User: A phenylalanine on a helix marks the site on this target, a bacterial phage tail assembly protein. The binder is a nanobody, numbered sequentially along its chain.

Target: MKESIQEIKLSEPLQFGTERIETLTFRKAKAKDFREMPITPNVGDLLNVAAKLTAQPYSVIDMLSPKDMAEVMKILGELMGDGPETGVKL

Starting nanobody: EVQLVESGGGTVQPGGSLRLSCEVSGTDVSKARSGWDRQAPGKQRELVATIIGSGDTDYADSVKGRFAISRDKDKNTVYLEMNNLKPEDTAVYYCDVLWYDSDLGALVISWGQGTQVTVSS

The predicted pose of the binder on its target:
Amino acid sequence: MKESIQEIKLSEPLQFGTERIETLTFRKAKAKDFREMPITPNVGDLLNVAAKLTAQPYSVIDMLSPKDMAEVMKILGELMGDGPETGVKL
Amino acid sequence: EVQLVESGGGTVQPGGSLRLSCEVSGTDVSKARSGWDRQAPGKQRELVATIIGSGDTDYADSVKGRFAISRDKDKNTVYLEMNNLKPEDTAVYYCDVLWYDSDLGALVISWGQGTQVTVSS
């Protein structure tokens, strides 16, 4: 079980096949998760990282509402940092 | 607004060592993914080493065991320690940071202008 887990509750839950997805759970990031990032990344490249960290298919991440997308981008920024290890568990 | 300044490049003989520095202003390296890229003449730019805020690192196979990326949070500086240098390592080396810009609500990448490393006998 990972100790530095972040979770968000989606403002607009997603439907993927027969599954309703109401939350995304992010594992702790590793440097290799960003290995395939191109020198000039676009939004899609960042969503690939989010798919890796949430263990969700890219097609699920691609369905996020604009509000939920903004929150995911903020979480990706936090996961690149050392925030959870400064005394706050997420 | 985010600025990256590389230094420490130069000319060394094969087997030599160099330490590159990248001073970052405008964002906190402890909250970013930082990396070193290189571009040799006639070749595509390649990512060589990566460090994220937790201290976790990743390397290209061609430099693994010879290069070490690190950072100093107090100086907001990223380093690349290069050992056992080979002629194939000759390139312009660029540092980069991927950081979250809260004003834009987006992840942004910034680069330095590069520093030349030349390994020649």

How do they meet?

Advisor: The structures, and whether each change helps or hurts binding, are computed predictions with no measurement behind them. That phenylalanine, target Phe34, touches binder Arg33 in CDR1, Ile52 in CDR2 and Leu98 in CDR3. Binder Gly53 makes a backbone hydrogen bond with target Met80, while the framework rests against target Ile39.

User: What does I52L+D56G+D58Y do to the nanobody?

Advisor: Predicted affinity is much lower, and no reliable binding arrangement emerges. Originally, Ile52 lies against target Ala29, Lys30, Ala31 and Phe34, Asp56 bonds to the target Ala31 backbone, and Asp58 forms a salt bridge with target Arg35. Losing both carboxylates may be costly, but the substitutions are not separated here.

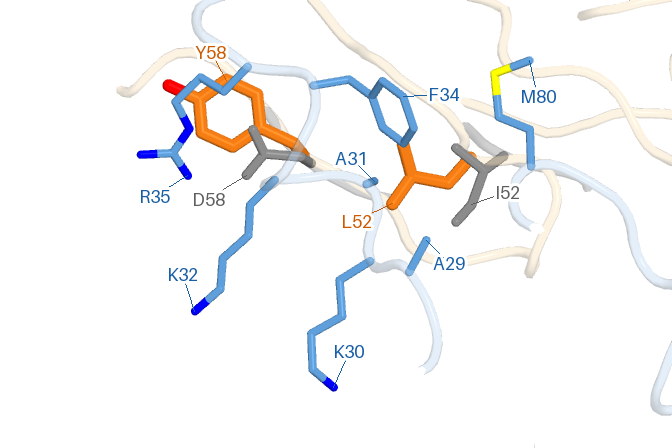
I52L and D58Y overlaid on the earlier pose near target Ala31, Phe34 and Arg35, with old side chains gray, new ones orange and target residues blue. These views use one predicted model apiece and draw its polar contacts as dashes; the description keeps to bonds found in a majority of the models.

User: And R33E+G53R+L107R?

Advisor: This design is predicted to impair binding severely, leaving its placement uncertain. It reverses a charge beside target Phe34, adds bulk at the backbone bond to target Met80, and puts a charge where leucine meets target Leu46 and Leu76. Any of these could contribute.

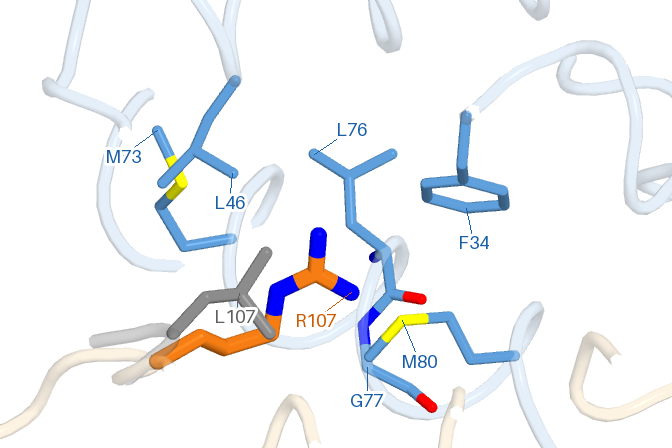
L107R overlaid on the earlier pose near target Leu46, Met73 and Leu76.

User: What about I52L alone?

Advisor: Predicted affinity is higher, and this becomes the parent sequence for further substitutions. Leucine keeps isoleucine's partners, while binder Arg33 gains target Met37 and Met80, and binder Ser54 gains a backbone bond to target Gly81. Moving the side chain's branch point may let the neighboring loops settle closer.

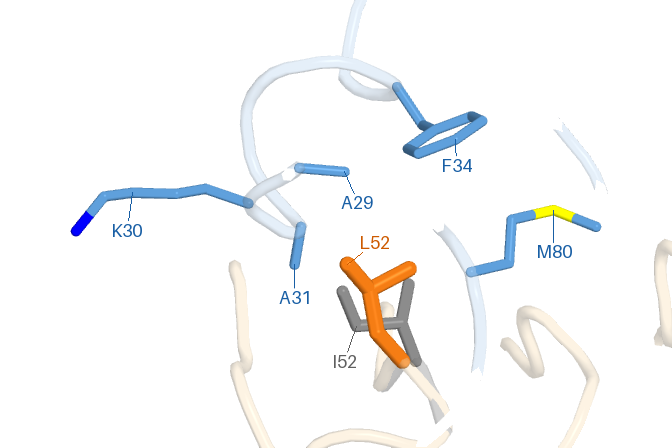
I52L beside target Ala29, Lys30, Ala31 and Phe34.

User: How does G53R+A106F fare?

Advisor: It is predicted to destabilize the complex greatly, with no dependable geometry to inspect. In the parent sequence, Ala106 has no lasting target contact, whereas Gly53 bonds to target Met80. Arginine may crowd that close approach, though phenylalanine could also matter.

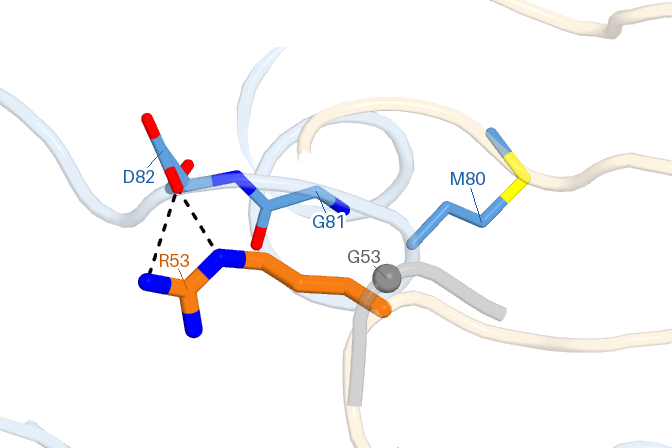
G53R near target Met80, Gly81 and Asp82.

User: What happens with L52Q+G53F+L98F?

Advisor: The combination is computed to be strongly unfavorable, and its contacts are unresolved. Glutamine brings polarity beside target Phe34, one ring replaces the backbone-bonding glycine, and another replaces the leucine touching target Phe34, Met37 and Met80. Crowding and poorer hydrophobic contact are both plausible.

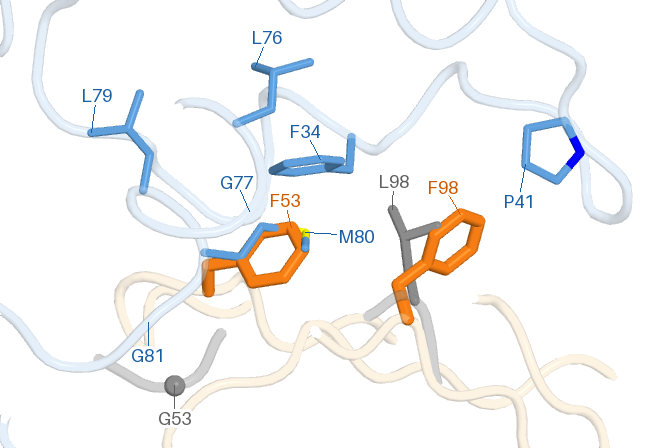
L98F and G53F overlaid on the earlier pose near target Phe34, Met80 and Gly81.

User: And L52E+D58L+L107F?

Advisor: Predicted affinity is far lower, with no clear bound arrangement. The design charges the position beside target Phe34, removes the acid paired with target Arg35, and enlarges the side chain against target Leu46 and Leu76. Their individual costs are unknown.

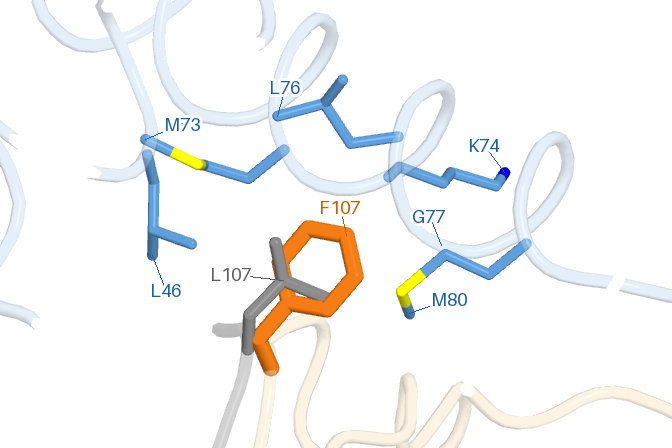
L107F overlaid on the earlier pose near target Leu46, Met73 and Leu76.

User: What does I109M do?

Advisor: It is predicted to be tolerated without benefit, so the parent sequence stays. Methionine touches target Pro41 as isoleucine does. Binder Leu47 gains target Arg35, while binder Arg33 and Leu98 lose target Met37 and binder Trp111 loses target Ile39, changes that may offset one another.

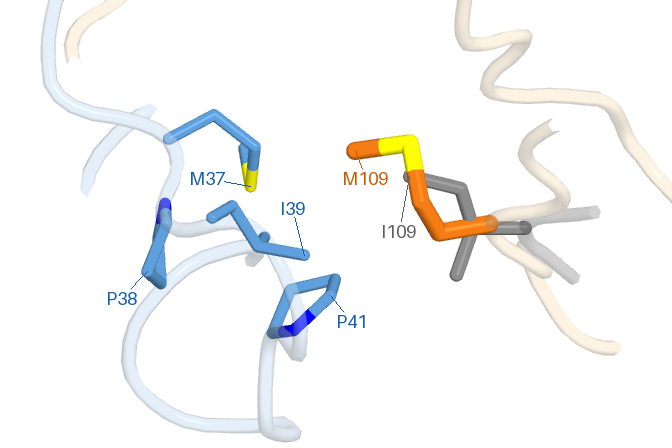
I109M near target Met37, Ile39 and Pro41.

User: How about G53S?

Advisor: This substitution is predicted to be highly damaging. Serine keeps the backbone bond to target Met80 and adds hydrogen bonds to the target Met80 and Gly81 backbones, but binder Ser54 loses its bond to Gly81. These contacts hardly explain so large a penalty. Glycine may allow a loop shape or close approach that even a small side chain disturbs.

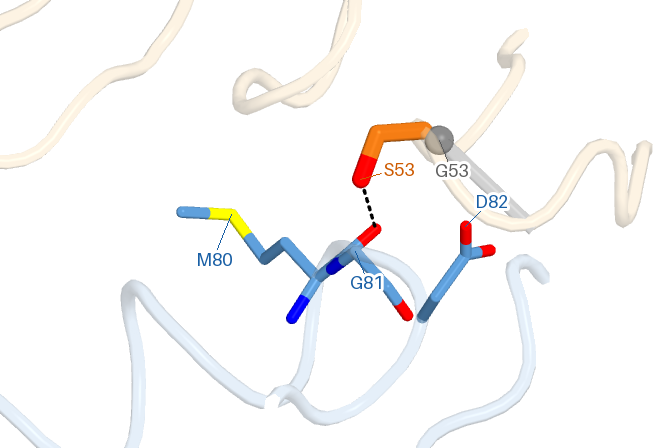
G53S beside target Met80, Gly81 and Asp82.

User: And G105A?

Advisor: Predicted affinity is essentially unchanged, and the parent sequence is retained. Neither glycine nor alanine steadily contacts the target from this CDR3 position.

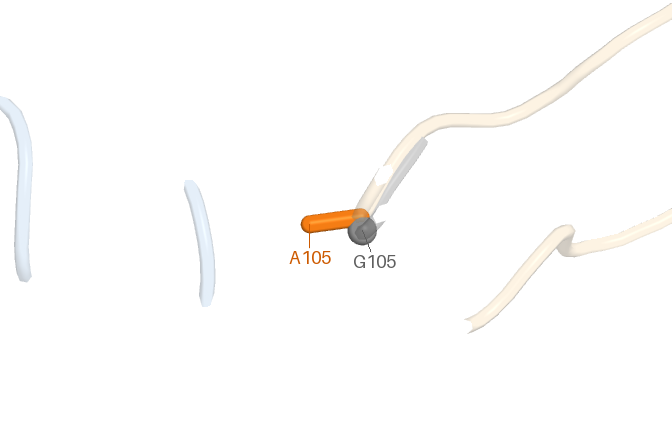
G105A, with no target residue close enough to draw.

User: What comes of D58K+Y100W?

Advisor: The pair is predicted to impair binding greatly, and the nanobody cannot be reliably placed. Lysine replaces the salt bridge partner of target Arg35 and might repel it. Tryptophan enlarges the ring resting on target Met73 and Lys74, with an effect that cannot be separated.

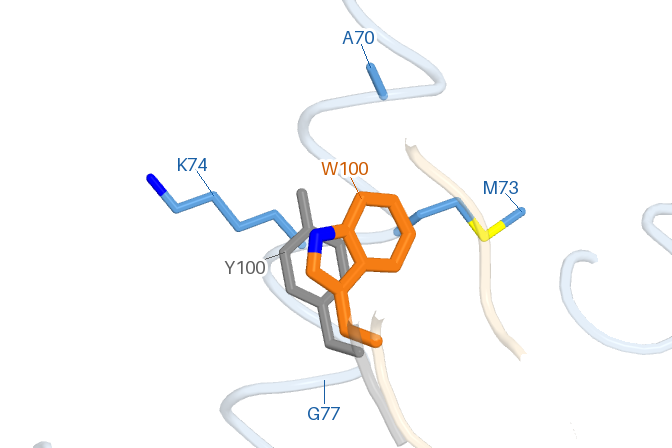
Y100W overlaid on the earlier pose near target Met73 and Lys74.

User: What about G105A+I109K?

Advisor: This design is predicted to improve binding, and both substitutions join I52L in the parent sequence. Lys109 keeps the contact with target Pro41 and adds a hydrogen bond to the target Ile39 backbone, while Ala105 now grazes target Ala70 and Met73. Binder Leu47 gains target Ile39, though binder Arg33 loses target Met37 and binder Thr50 loses its packing against target Ala31.

Since G105A alone is neutral, lysine probably matters, alone or together with alanine. Its long chain can lie against proline while its amine reaches a backbone carbonyl, a bond that isoleucine and methionine side chains cannot donate.

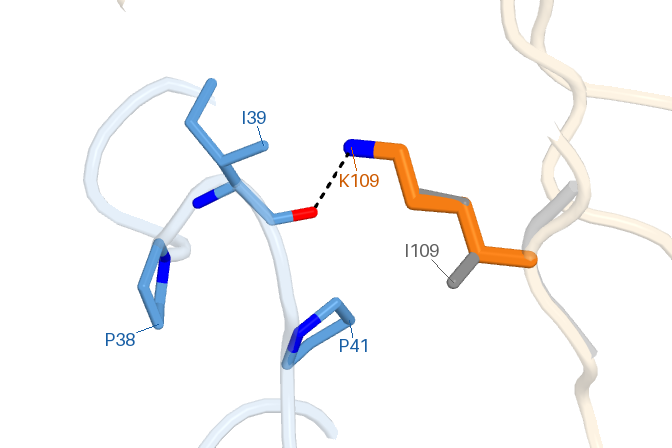
I109K near target Pro38, Ile39 and Pro41.

User: How does D56N+Y100D compare?

Advisor: It is computed to be very unfavorable, without a trustworthy bound structure. Asp56 touches target Lys30 and bonds to the target Ala31 backbone, and asparagine removes its charge. Aspartate at position 100 lacks the broad ring covering target Met73 and Lys74. Either loss could be responsible.

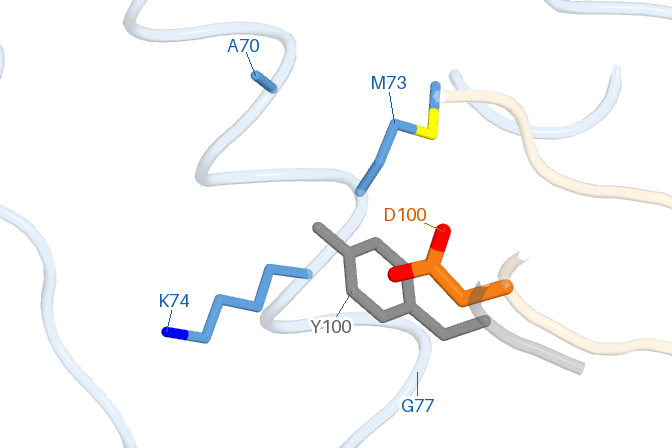
Y100D overlaid on the earlier pose near target Met73 and Lys74.

User: And S30Y+S54Y+A106L?

Advisor: The combination is predicted to be advantageous, and all three enter the parent sequence. Where Ser54 has a backbone bond to target Gly81, Tyr54 lies against target Lys28, Gly81 and Asp82 and bonds to the target Ala29 and Met80 backbones. Tyr30 keeps serine's backbone bond to target Asp82, and Leu106 newly brushes target Val43 and Met73.

Target Asp82 also switches its salt bridge from binder Lys73 to binder Lys31, and binder Leu98 gains target Leu46. Position 54 changes its contacts most, but no single substitution can take the credit.

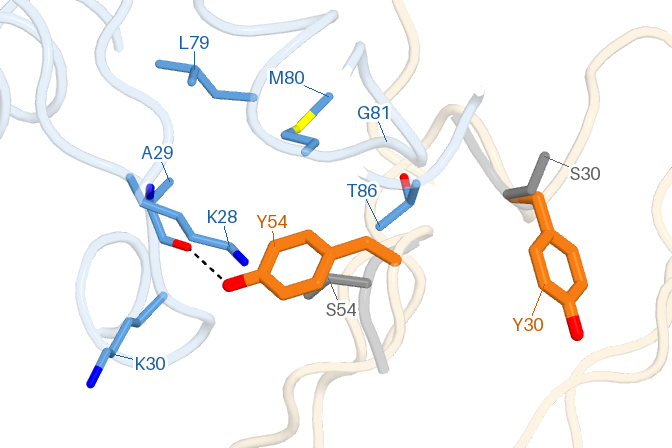
S54Y and S30Y near target Lys28, Ala29, Met80 and Gly81.

User: What does Y100W+L107Q do?

Advisor: Predicted affinity is much lower. Tryptophan retains target Met73 and Lys74. Glutamine keeps target Leu46 but trades leucine's packing against target Met73 and Leu76 for a bond to the Met73 backbone. Among other shifts, binder Lys31 loses its salt bridge and binder Leu98 loses target Met80. A polar amide may suit this hydrophobic patch poorly, although tryptophan could share the blame.

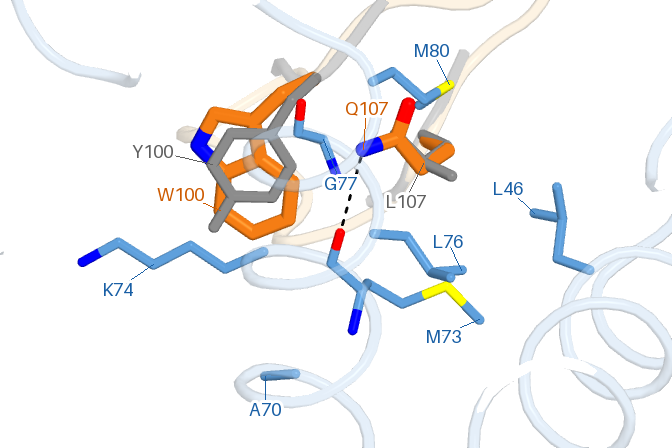
L107Q and Y100W near target Leu46, Met73, Lys74 and Leu76.

User: How about T50R?

Advisor: It is predicted to destabilize the complex. Both residues only skim target Ala31, so the effect may be indirect. New contacts appear with target Arg35, Pro38 and Leu90, but binder Lys31, Asp37 and Leu98 lose target Asp82, Ile39 and Leu46, respectively.

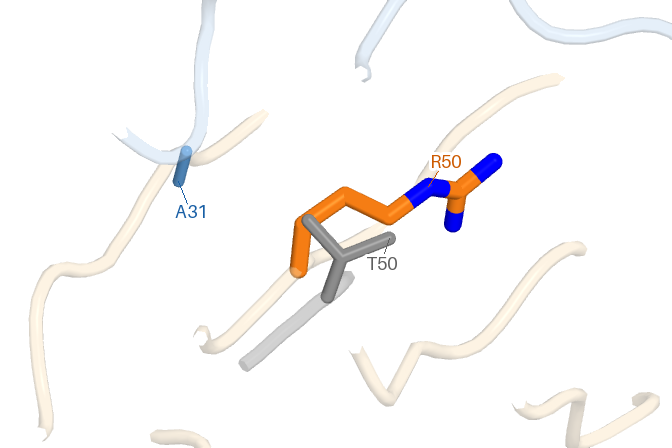
T50R beside target Ala31.

User: And L98E?

Advisor: The substitution is predicted to be severely damaging. Leucine touches target Phe34, Leu46 and Met80, whereas glutamate keeps only Met80. Binder Leu107 gains that methionine, but binder Lys31 loses its salt bridge. Burying a carboxylate among hydrophobic side chains is a likely cost.

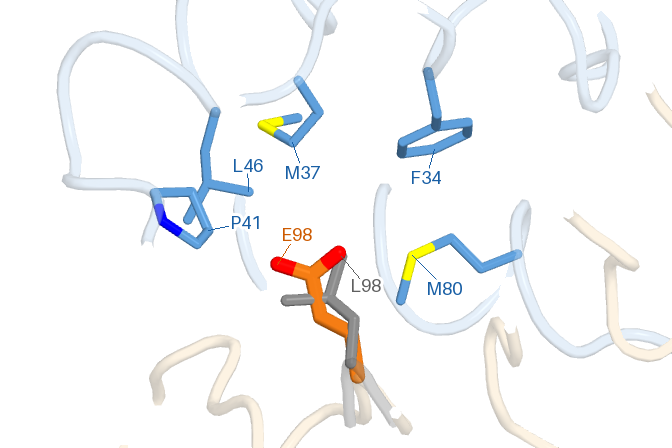
L98E near target Phe34, Leu46 and Met80.

User: What happens with Y54Q?

Advisor: It is predicted to be tolerated, with no clear gain, so the parent sequence keeps tyrosine. Glutamine preserves the bonds to the target Ala29 and Met80 backbones and the contact with target Gly81, while losing target Lys28 and Asp82. The aromatic ring therefore appears dispensable.

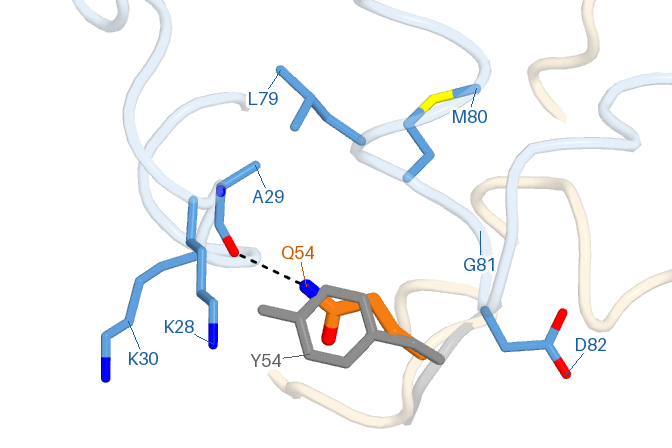
Y54Q near target Lys28, Ala29, Met80 and Gly81.

User: Which design is best overall?

Advisor: The one carrying S30Y+I52L+S54Y+G105A+A106L+I109K, whose predicted affinity is much higher than the starting nanobody's.

Its sequence: EVQLVESGGGTVQPGGSLRLSCEVSGTDVYKARSGWDRQAPGKQRELVATILGYGDTDYADSVKGRFAISRDKDKNTVYLEMNNLKPEDTAVYYCDVLWYDSDLALLVKSWGQGTQVTVSS

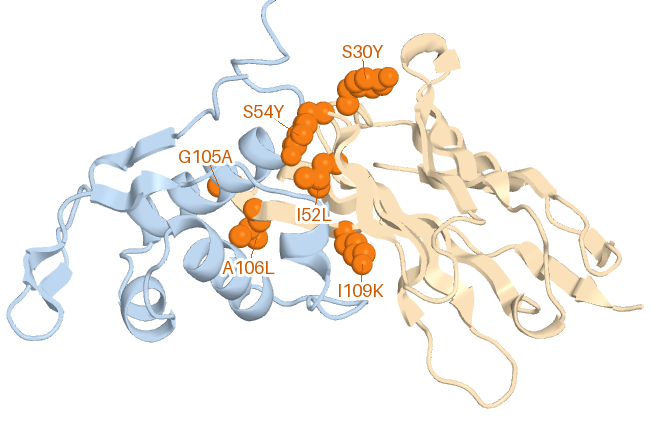
The whole final complex, with the target pale blue, the binder pale orange and side chains that differ from the start as orange spheres.

User: What does this target want from a binder?

Advisor: The predictions favor a hydrophobic center, with binder Leu52 and Leu98 against target Phe34 and Met80, binder Leu107 against target Leu46, Met73 and Leu76, and binder Tyr100 over target Met73 and Lys74.

Around it, they favor hydrogen bonds to the target backbone, from glycine at binder position 53, tyrosine or glutamine at 54, and lysine at 109. Binder Asp56 and Asp58, facing target Ala31 and Arg35, seem worth keeping, though the evidence for them, as for positions 100 and 107, comes only from combined substitutions.

They argue against replacing binder Gly53, even with serine, against an acid at 98 and against arginine at 50. Extra hydrogen bonds alone do not ensure higher predicted affinity, and seem useful only when the hydrophobic center and the close fit of CDR2 are preserved.